The target is an antitoxin Xre/MbcA/ParS-like toxin-binding domain-containing protein from Runella.

Target sequence: MPCTMFEINNWGELEIISVPIGKDVEEYSLQLAVLCKCGEDVFGELTQFVGWMNHPNHILSSKKPIELLETPYGFEWIHDELTRIAHGILA

Starting minibinder sequence: SKPLKIVKAIFDVLYEYETTIKKGKKDPKKIEEFEKKRDETVEILKKIDKEEAIMFLTPLIKMRKKEKGDDEVTKILEILLKKLKEN

Folding the sequences together gives this model.
Amino acid sequence: MPCTMFEINNWGELEIISVPIGKDVEEYSLQLAVLCKCGEDVFGELTQFVGWMNHPNHILSSKKPIELLETPYGFEWIHDELTRIAHGILA
Amino acid sequence: SKPLKIVKAIFDVLYEYETTIKKGKKDPKKIEEFEKKRDETVEILKKIDKEEAIMFLTPLIKMRKKEKGDDEVTKILEILLKKLKEN
């Protein structure tokens, strides 16, 4: 398996990530918590994931990944990108 | 948006910890600067939405304690939560 995303073996919590941005703050809060866990698993430390979220990203035309959290697809995109980074680390 | 502002404020504290405390050698002056930033962020979160900030921190702290225990990052988040609940 190519990425550390499998360390998120609480698959029910991952299903929360796949839910679009809801109007319910509770849902958003759970999505954030799971995303932070995923990012920490990929980068090794939560603060490193935070740094990546705040850094302009070439793929996003120099927008910061954190800005995507306002969009319907932002959580999913960040999760998919973390998966790709994990693949690059292992490959 | 209000949710993004809350996330950014929380992340700013974690980034400040990384840059001032974790990488900056535990200089007492740097610790004081971080604690000032942490407390200012509590006030920012209260102005945005205290109840939503509590809702954002709660599952994050629970998940981290389950996986990582009470490391320094978790302690920082707990201090934010405690101070939000105090007033």
């Amino acid at each position: 398996m190519p990425c550390t995303m499998f360390e998120i073996n609480n698959w029910g919590e991952l299903e929360i990530i796949s839910v679009p941005i809801g109007k319910d703050v509770e849902e958003y809060s759970l999505q954030l918590a799971v995303l932070c866990k995923c990012g920490e698993d990929v980068f090794g430390e939560l603060t490193q994931f935070v740094g990546w979220m705040n850094h302009p990203n070439h793929i996003l035309s120099s927008k910061k990944p954190i800005e995507l959290l306002e969009t319907p697809y932002g959580f999913e995109w960040i999760h998919d990108e973390l998966t790709r980074i994990a693949h690059g680390i292992l490959a | 948006s209000k949710p993004l502002k809350i996330v950014k404020a929380i992340f700013d504290v974690l980034y400040e910890y990384e840059t001032t405390i974790k990488k900056g050698k535990k200089d007492p002056k740097k610790i004081e600067e971080f604690e000032k930033k942490r407390d200012e962020t509590v006030e920012i979160l209260k102005k945005i939405d205290k109840e939503e900030a509590i809702m954002f921190l709660t599952p994050l702290i629970k998940m981290r304690k389950k996986e990582k225990g009470d490391d320094e990052v978790t302690k920082i988040l707990e201090i934010l939560l405690k101070k939000l609940k105090e007033n």

All structures, and all judgments of whether a mutation strengthens, weakens or maintains binding, come from computation rather than measurement.

## Variant 1: position 55

Met55 to Ile alters a residue in binder helix 3 that lies against target Val25 and Glu26 and makes a backbone hydrogen bond to target Ser29. The modelled interface is essentially unchanged, and the starting sequence remains the working design. Ile keeps all these contacts, suggesting that they do not require the length of Met.

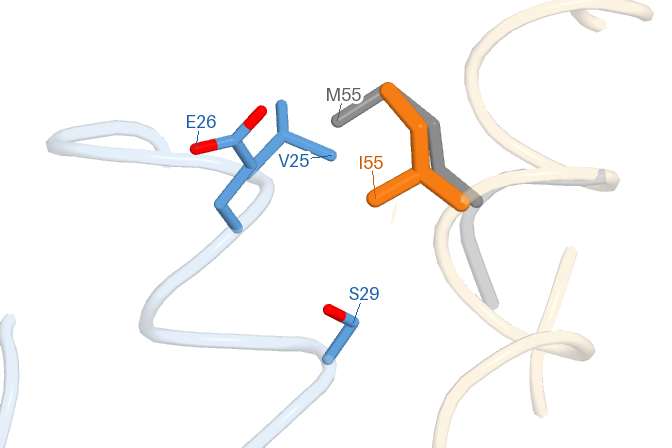
Binder Met55 to Ile, with the old side chain in gray, the new one in orange, and target Val25, Glu26 and Ser29 in blue. These views use one predicted model apiece and draw its polar contacts as dashes; some don't hold up in repeat predictions, and the text doesn't count them.

## Variant 2: position 67

Binder Glu67 to Ser shortens a helix 3 side chain that rests on target Lys37. The mutation is expected to reduce affinity and is not kept. Ser forms a hydrogen bond to the same lysine, which here may not make up for the lost packing and negative charge.

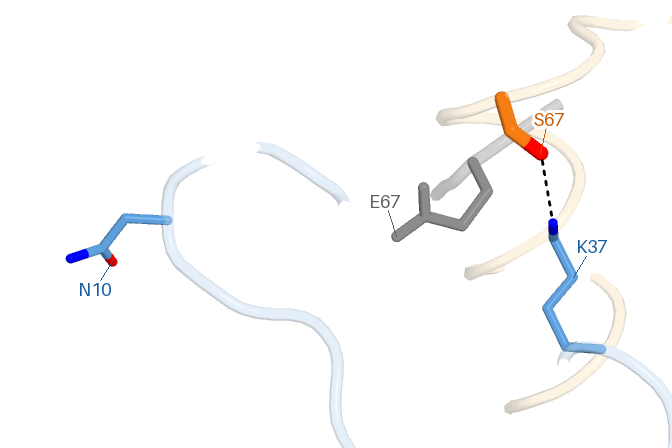
Binder Glu67 to Ser, with target Asn10 and Lys37.

## Variant 3: positions 3, 4 and 55

Pro3 to Lys, Leu4 to Ser and Met55 to Arg are introduced together. In binder helix 1, Pro3 touches target Tyr28 and Leu4 touches target Ile66 and Glu70, while Met55 in helix 3 meets target Val25, Glu26 and Ser29. The modelled interface deteriorates sharply, and the variant is discarded. The binder can no longer be placed reliably. Making three nonpolar contact residues polar is a plausible cause, though their effects cannot be separated.

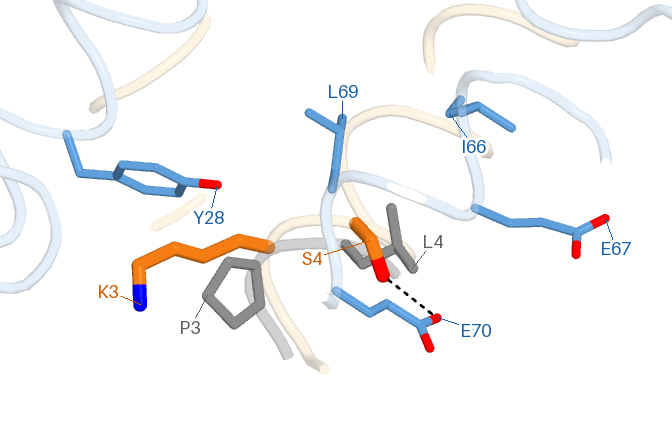
Binder Leu4 to Ser and Pro3 to Lys, with target Tyr28, Ile66, Glu67, Leu69 and Glu70.

## Variant 4: position 7

Val7 to Arg changes a helix 1 residue nestled against target Leu32 and Ile66. This variant is expected to be a much weaker binder, so Val7 stays. No dependable binding arrangement emerges, probably because a long, charged side chain fits poorly against two aliphatic residues and is costly to remove from water.

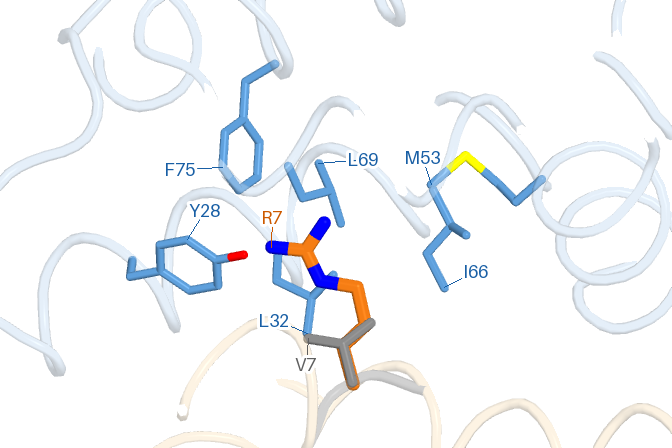
Binder Val7 to Arg, superimposed on the earlier pose, with target Tyr28, Leu32, Met53, Ile66, Leu69 and Phe75.

## Variant 5: positions 11, 22 and 66

The binder mutations are Phe11 to Val, Lys22 to Asn and Lys66 to Met. In helix 1, Phe11 sits among target Cys36, Val50, Met53 and Ile66, and Lys22 forms a salt bridge with target Glu45. Lys66, in helix 3, has no lasting target contact. The combination is predicted to destabilize the complex severely and is dropped. The binder's position becomes uncertain. Val may underfill the hydrophobic site and Asn cannot form the salt bridge, but neither change is tested alone.

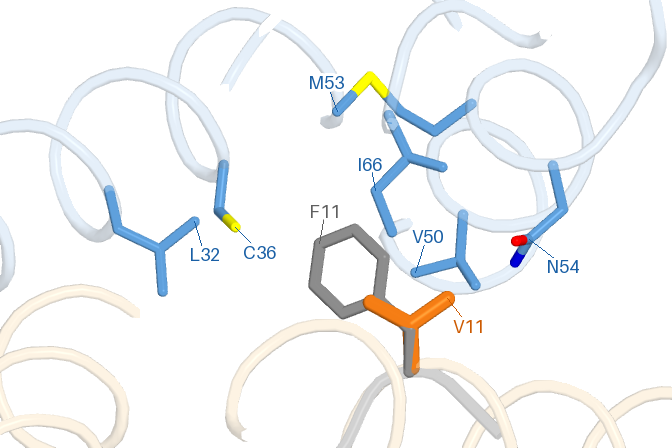
Binder Phe11 to Val, superimposed on the earlier pose, with target Leu32, Cys36, Val50, Met53, Asn54 and Ile66.

## Variant 6: position 59

Pro59 to Leu replaces a compact helix 3 residue that lies against target Ser29 and Leu30. The modelled interaction gets much weaker, and Pro59 is retained. Leu reaches target Ile8, Leu30 and Ala33, and contacts shift elsewhere: binder Lys8 trades target Glu67 for Glu70, Val7 loses target Ile66, and Met55 loses target Val25. The larger side chain may push the binder out of register, at a cost that its new contacts do not repay.

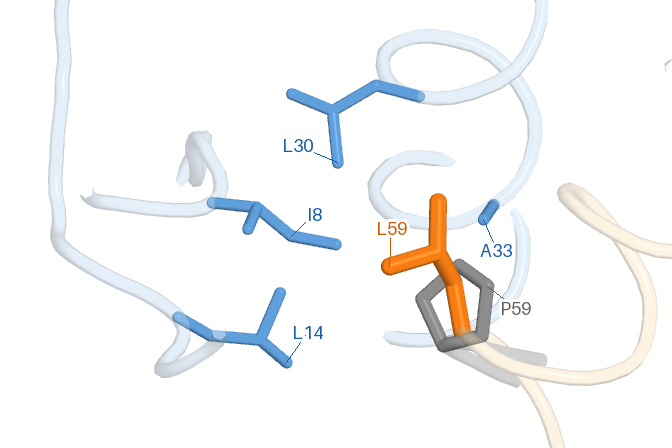
Binder Pro59 to Leu, with the previous binder superimposed on the new pose, beside target Ile8, Leu14, Leu30 and Ala33.

## Variant 7: position 67

Binder Glu67 to Lys reverses the charge of the residue resting on target Lys37. The change is predicted to destabilize the complex and is not adopted. The new Lys forms a salt bridge with target Asp41 but sits near the positive target Lys37, and the bridge from binder Lys8 to target Glu67 disappears. The repulsion and the lost pair may outweigh the gain.

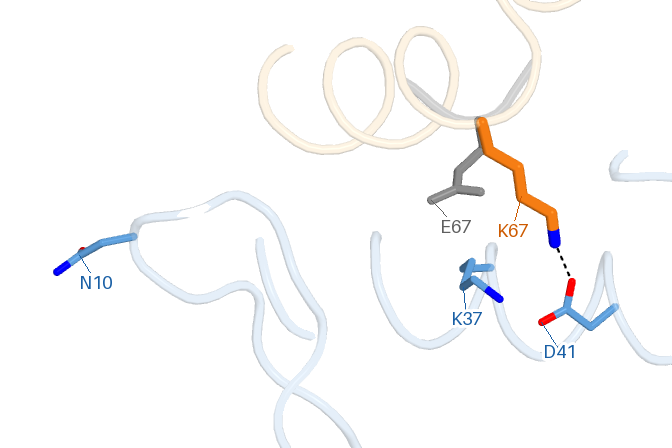
Binder Glu67 to Lys, with target Asn10, Lys37 and Asp41.

## Variant 8: position 56

Phe56 to Ile removes an aromatic ring in helix 3 that contacts target Val25, Tyr28, Ser29 and Leu32. The modelled interface improves, and this variant becomes the working design. Ile only grazes target Val25, Ser29 and Leu32, while binder Val7 exchanges target Ile66 for Tyr28. Lighter contact does not itself explain the gain, although a smaller hydrophobic residue might let the helices settle more comfortably.

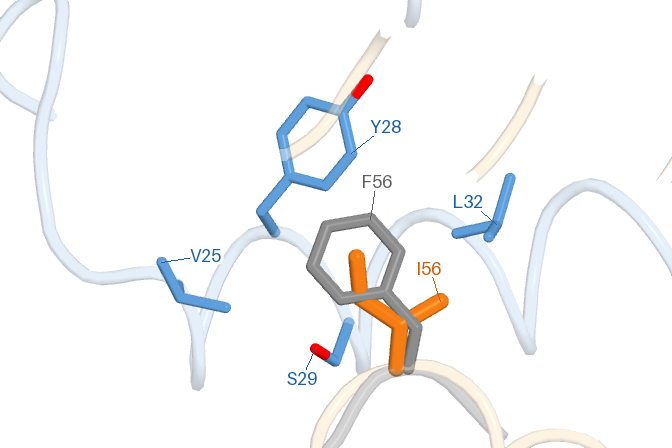
Binder Phe56 to Ile, with target Val25, Tyr28, Ser29 and Leu32.

## Variant 9: position 4

Leu4 to Tyr enlarges the helix 1 residue that touches target Ile66 and Glu70. A weaker binder is expected, and Leu4 is kept. Tyr extends its contacts to target Glu67 and Leu69, and binder Ile56 settles onto target Ser29. However, binder Ser1 loses its hydrogen bond to target Glu70, and Lys8 its salt bridge to target Glu67. The ring appears to gain packing at the expense of neighboring polar interactions.

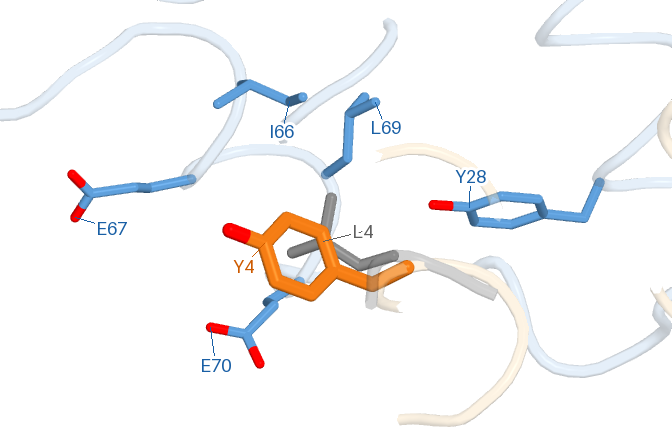
Binder Leu4 to Tyr, with target Tyr28, Ile66, Glu67, Leu69 and Glu70.

## Variant 10: position 52

Glu52 to Asp shortens an acidic helix 3 residue that touches target Val25. Predicted affinity is about the same, and the working design is left as it is. Asp preserves both charge and contact, which probably explains the tolerance. Binder Ile56 also gains contact with target Val25 and a backbone hydrogen bond to target Ser29, without evident benefit.

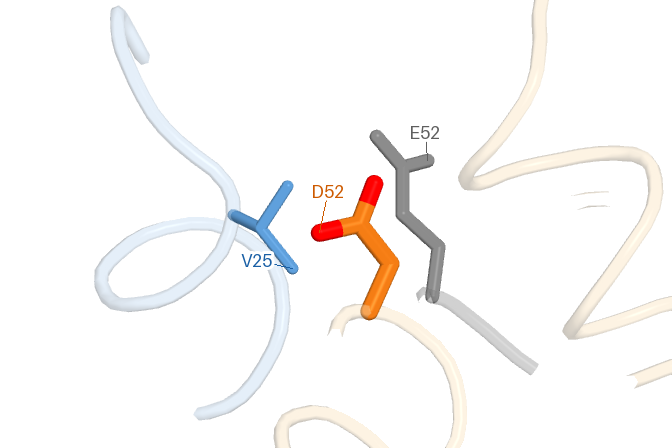
Binder Glu52 to Asp, with target Val25.

## Variant 11: positions 9, 31 and 58

Ala9 to Leu, Ile31 to Val and Thr58 to Lys fall in binder helices 1, 2 and 3, respectively, at sites with no persistent target contact. The modelled interaction holds steady, and none is carried forward. The new residues also stay clear of the target, consistent with the neutral result, although binder Val7 loses its contact with target Tyr28.

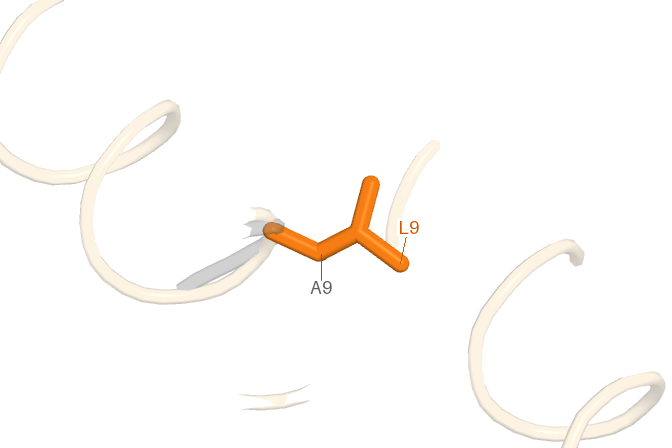
Binder Ala9 to Leu, with no target residue near enough to be drawn.

## Variant 12: position 60

Leu60 to Lys places a charge on a helix 3 residue that lies against target Cys36. This is expected to reduce affinity greatly, so Leu60 remains. The model finds no well-defined placement for the binder. Because binder Phe11 also meets target Cys36, the amino group probably intrudes on the hydrophobic center of the interface.

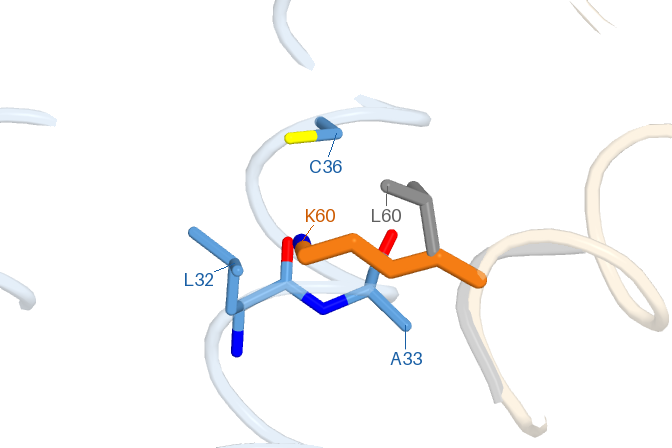
Binder Leu60 to Lys, superimposed on the earlier pose, with target Leu32, Ala33 and Cys36.

## Variant 13: positions 15, 52 and 67

Tyr15 to Ala, in binder helix 1, is combined with Glu52 to Asp and Glu67 to Ser in helix 3. The original residues respectively brush target Val50, touch target Val25 and rest on target Lys37. The modelled interaction gets stronger, and all three mutations enter the working design. Each new residue keeps its predecessor's contact, so the contacts offer no explanation. Asp52 alone is neutral and Ser67 alone is unfavorable in the starting design, but Ala15 is never isolated, and the gain could depend on the combination.

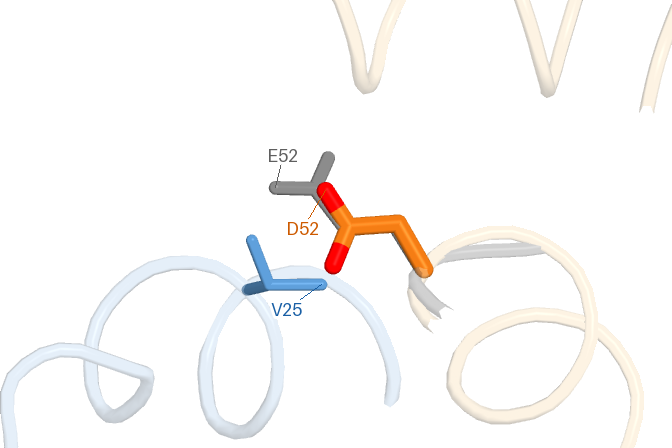
Binder Glu52 to Asp, with the previous binder superimposed on the new pose, beside target Val25.

## Variant 14: positions 4, 22 and 52

This variant carries Leu4 to His, Lys22 to Arg and Asp52 to Leu. Beforehand, Leu4 touches target Ile66 and Glu70, Lys22 pairs with target Glu45, and Asp52 touches target Val25. The modelled interface deteriorates, and the variant is set aside. His4 adds target Glu67 to its contacts and Leu52 keeps target Val25, but Arg22 merely skims target Glu45 and Thr47. Binder Met55 loses target Glu26, while Glu18 no longer sits near the like-charged target Glu45. The missing salt bridge and a more polar residue at position 4 could both contribute to the decline.

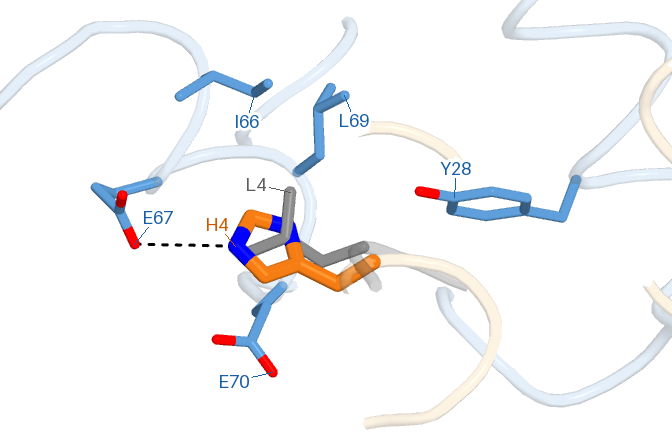
Binder Leu4 to His, with target Tyr28, Ile66, Glu67, Leu69 and Glu70.

## Variant 15: positions 14, 17 and 18

Leu14 to Ile, Tyr17 to Trp and Glu18 to Leu all lie in binder helix 1. Leu14 contacts target Leu46 and Val50, Tyr17 lightly touches target Thr47, and Glu18 hydrogen bonds to target Thr47 and Gln48 near the like-charged Glu45. Together the mutations are predicted to destabilize the complex greatly, and they are not retained. No reliable bound structure results. Leu cannot replace the side-chain hydrogen bonds of Glu, and the other changes may disturb packing, but their shares are unresolved.

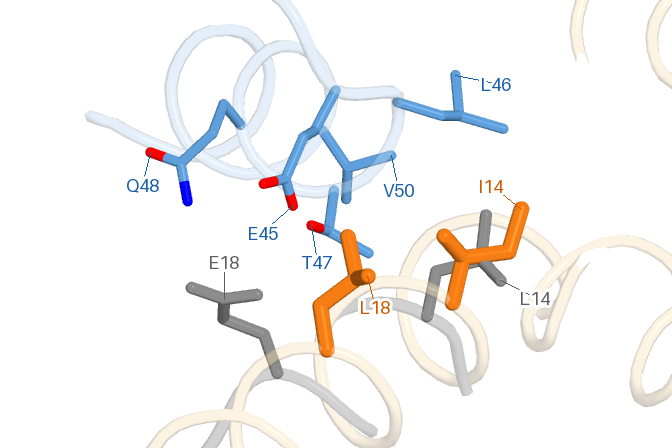
Binder Glu18 to Leu and Leu14 to Ile, superimposed on the earlier pose, with target Glu45, Leu46, Thr47, Gln48 and Val50.

## Variant 16: positions 41, 55 and 64

The binder mutations are Thr41 to Leu, Met55 to Ile and Arg64 to Glu. Thr41, in helix 2, makes no consistent target contact. In helix 3, Met55 meets target Val25, Glu26 and Ser29, while Arg64 touches target Leu46 and forms a salt bridge with target Glu40. The variant is expected to be a stronger binder and becomes the working design.

Leu41 stays off the target, Ile55 keeps its packing but lacks the backbone hydrogen bond, and Glu64 retains target Leu46 while placing a like charge near target Glu40. Binder Ser67 gains a hydrogen bond to that glutamate as Lys68 loses its salt bridge to it. Binder Met63 shifts from target Ala33 and Val34 to Cys36, and Ile56 closes onto target Ser29. This repacking may offset the less favorable charges, but no single mutation can be credited.

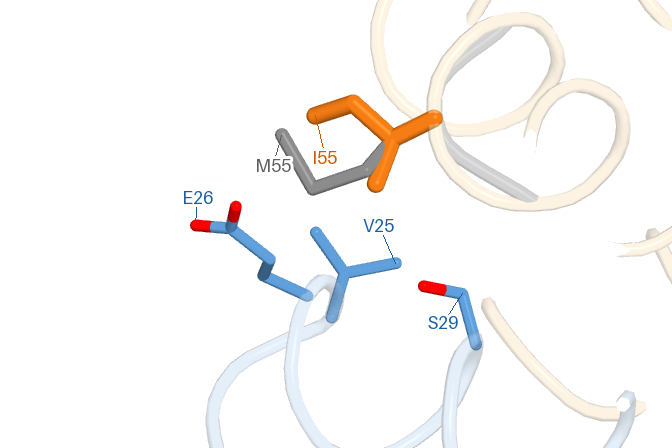
Binder Met55 to Ile, with the previous binder superimposed on the new pose, beside target Val25, Glu26 and Ser29.

## Final design and target preferences

Variant 16 is the best design overall, with a confidently modelled interface and much stronger predicted binding than the start. It carries Tyr15 to Ala, Thr41 to Leu, Glu52 to Asp, Met55 to Ile, Phe56 to Ile, Arg64 to Glu and Glu67 to Ser.

Final sequence: SKPLKIVKAIFDVLAEYETTIKKGKKDPKKIEEFEKKRDELVEILKKIDKEDAIIILTPLIKMEKKSKGDDEVTKILEILLKKLKEN

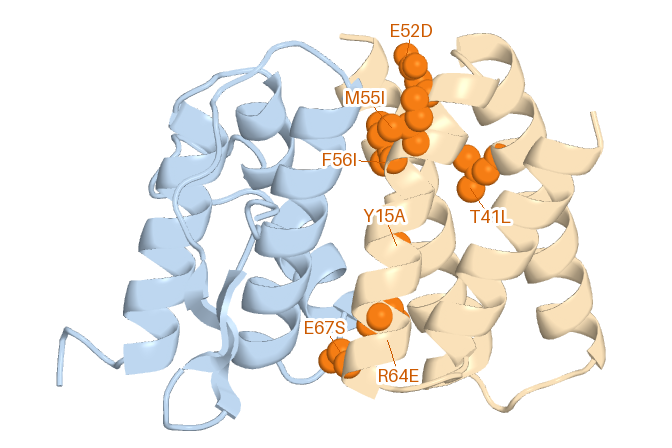
The final complex, with the target in pale blue, the binder in pale orange and side chains that differ from the start as orange spheres.

The predictions favor a hydrophobic face formed by binder helices 1 and 3. Leu4, Val7, Phe11, Leu14 and Leu60 cover target Tyr28, Leu32, Cys36, Leu46, Val50, Met53 and Ile66. Single mutations support keeping aliphatic residues at positions 4, 7 and 60, whereas the case for Phe11 and Leu14 rests on combined changes. Around target Ser29, compact side chains fare better, with Ile preferred to Phe at binder position 56 and Pro to Leu at 59. Position 55 accepts Met or Ile, and 52 accepts Glu or Asp.

At the rim, the favored designs keep binder Lys8 paired with target Glu67, Lys22 with target Glu45, and Glu18 with target Thr47 and Gln48. Preferences near target Lys37 and Glu40 seem to depend on context, since binder Ser67 and Glu64 are accepted as parts of combinations. The predictions argue against positive charge at binder positions 7, 60 and 67, and against bulkier residues at 4 and 59, even when these make additional contacts.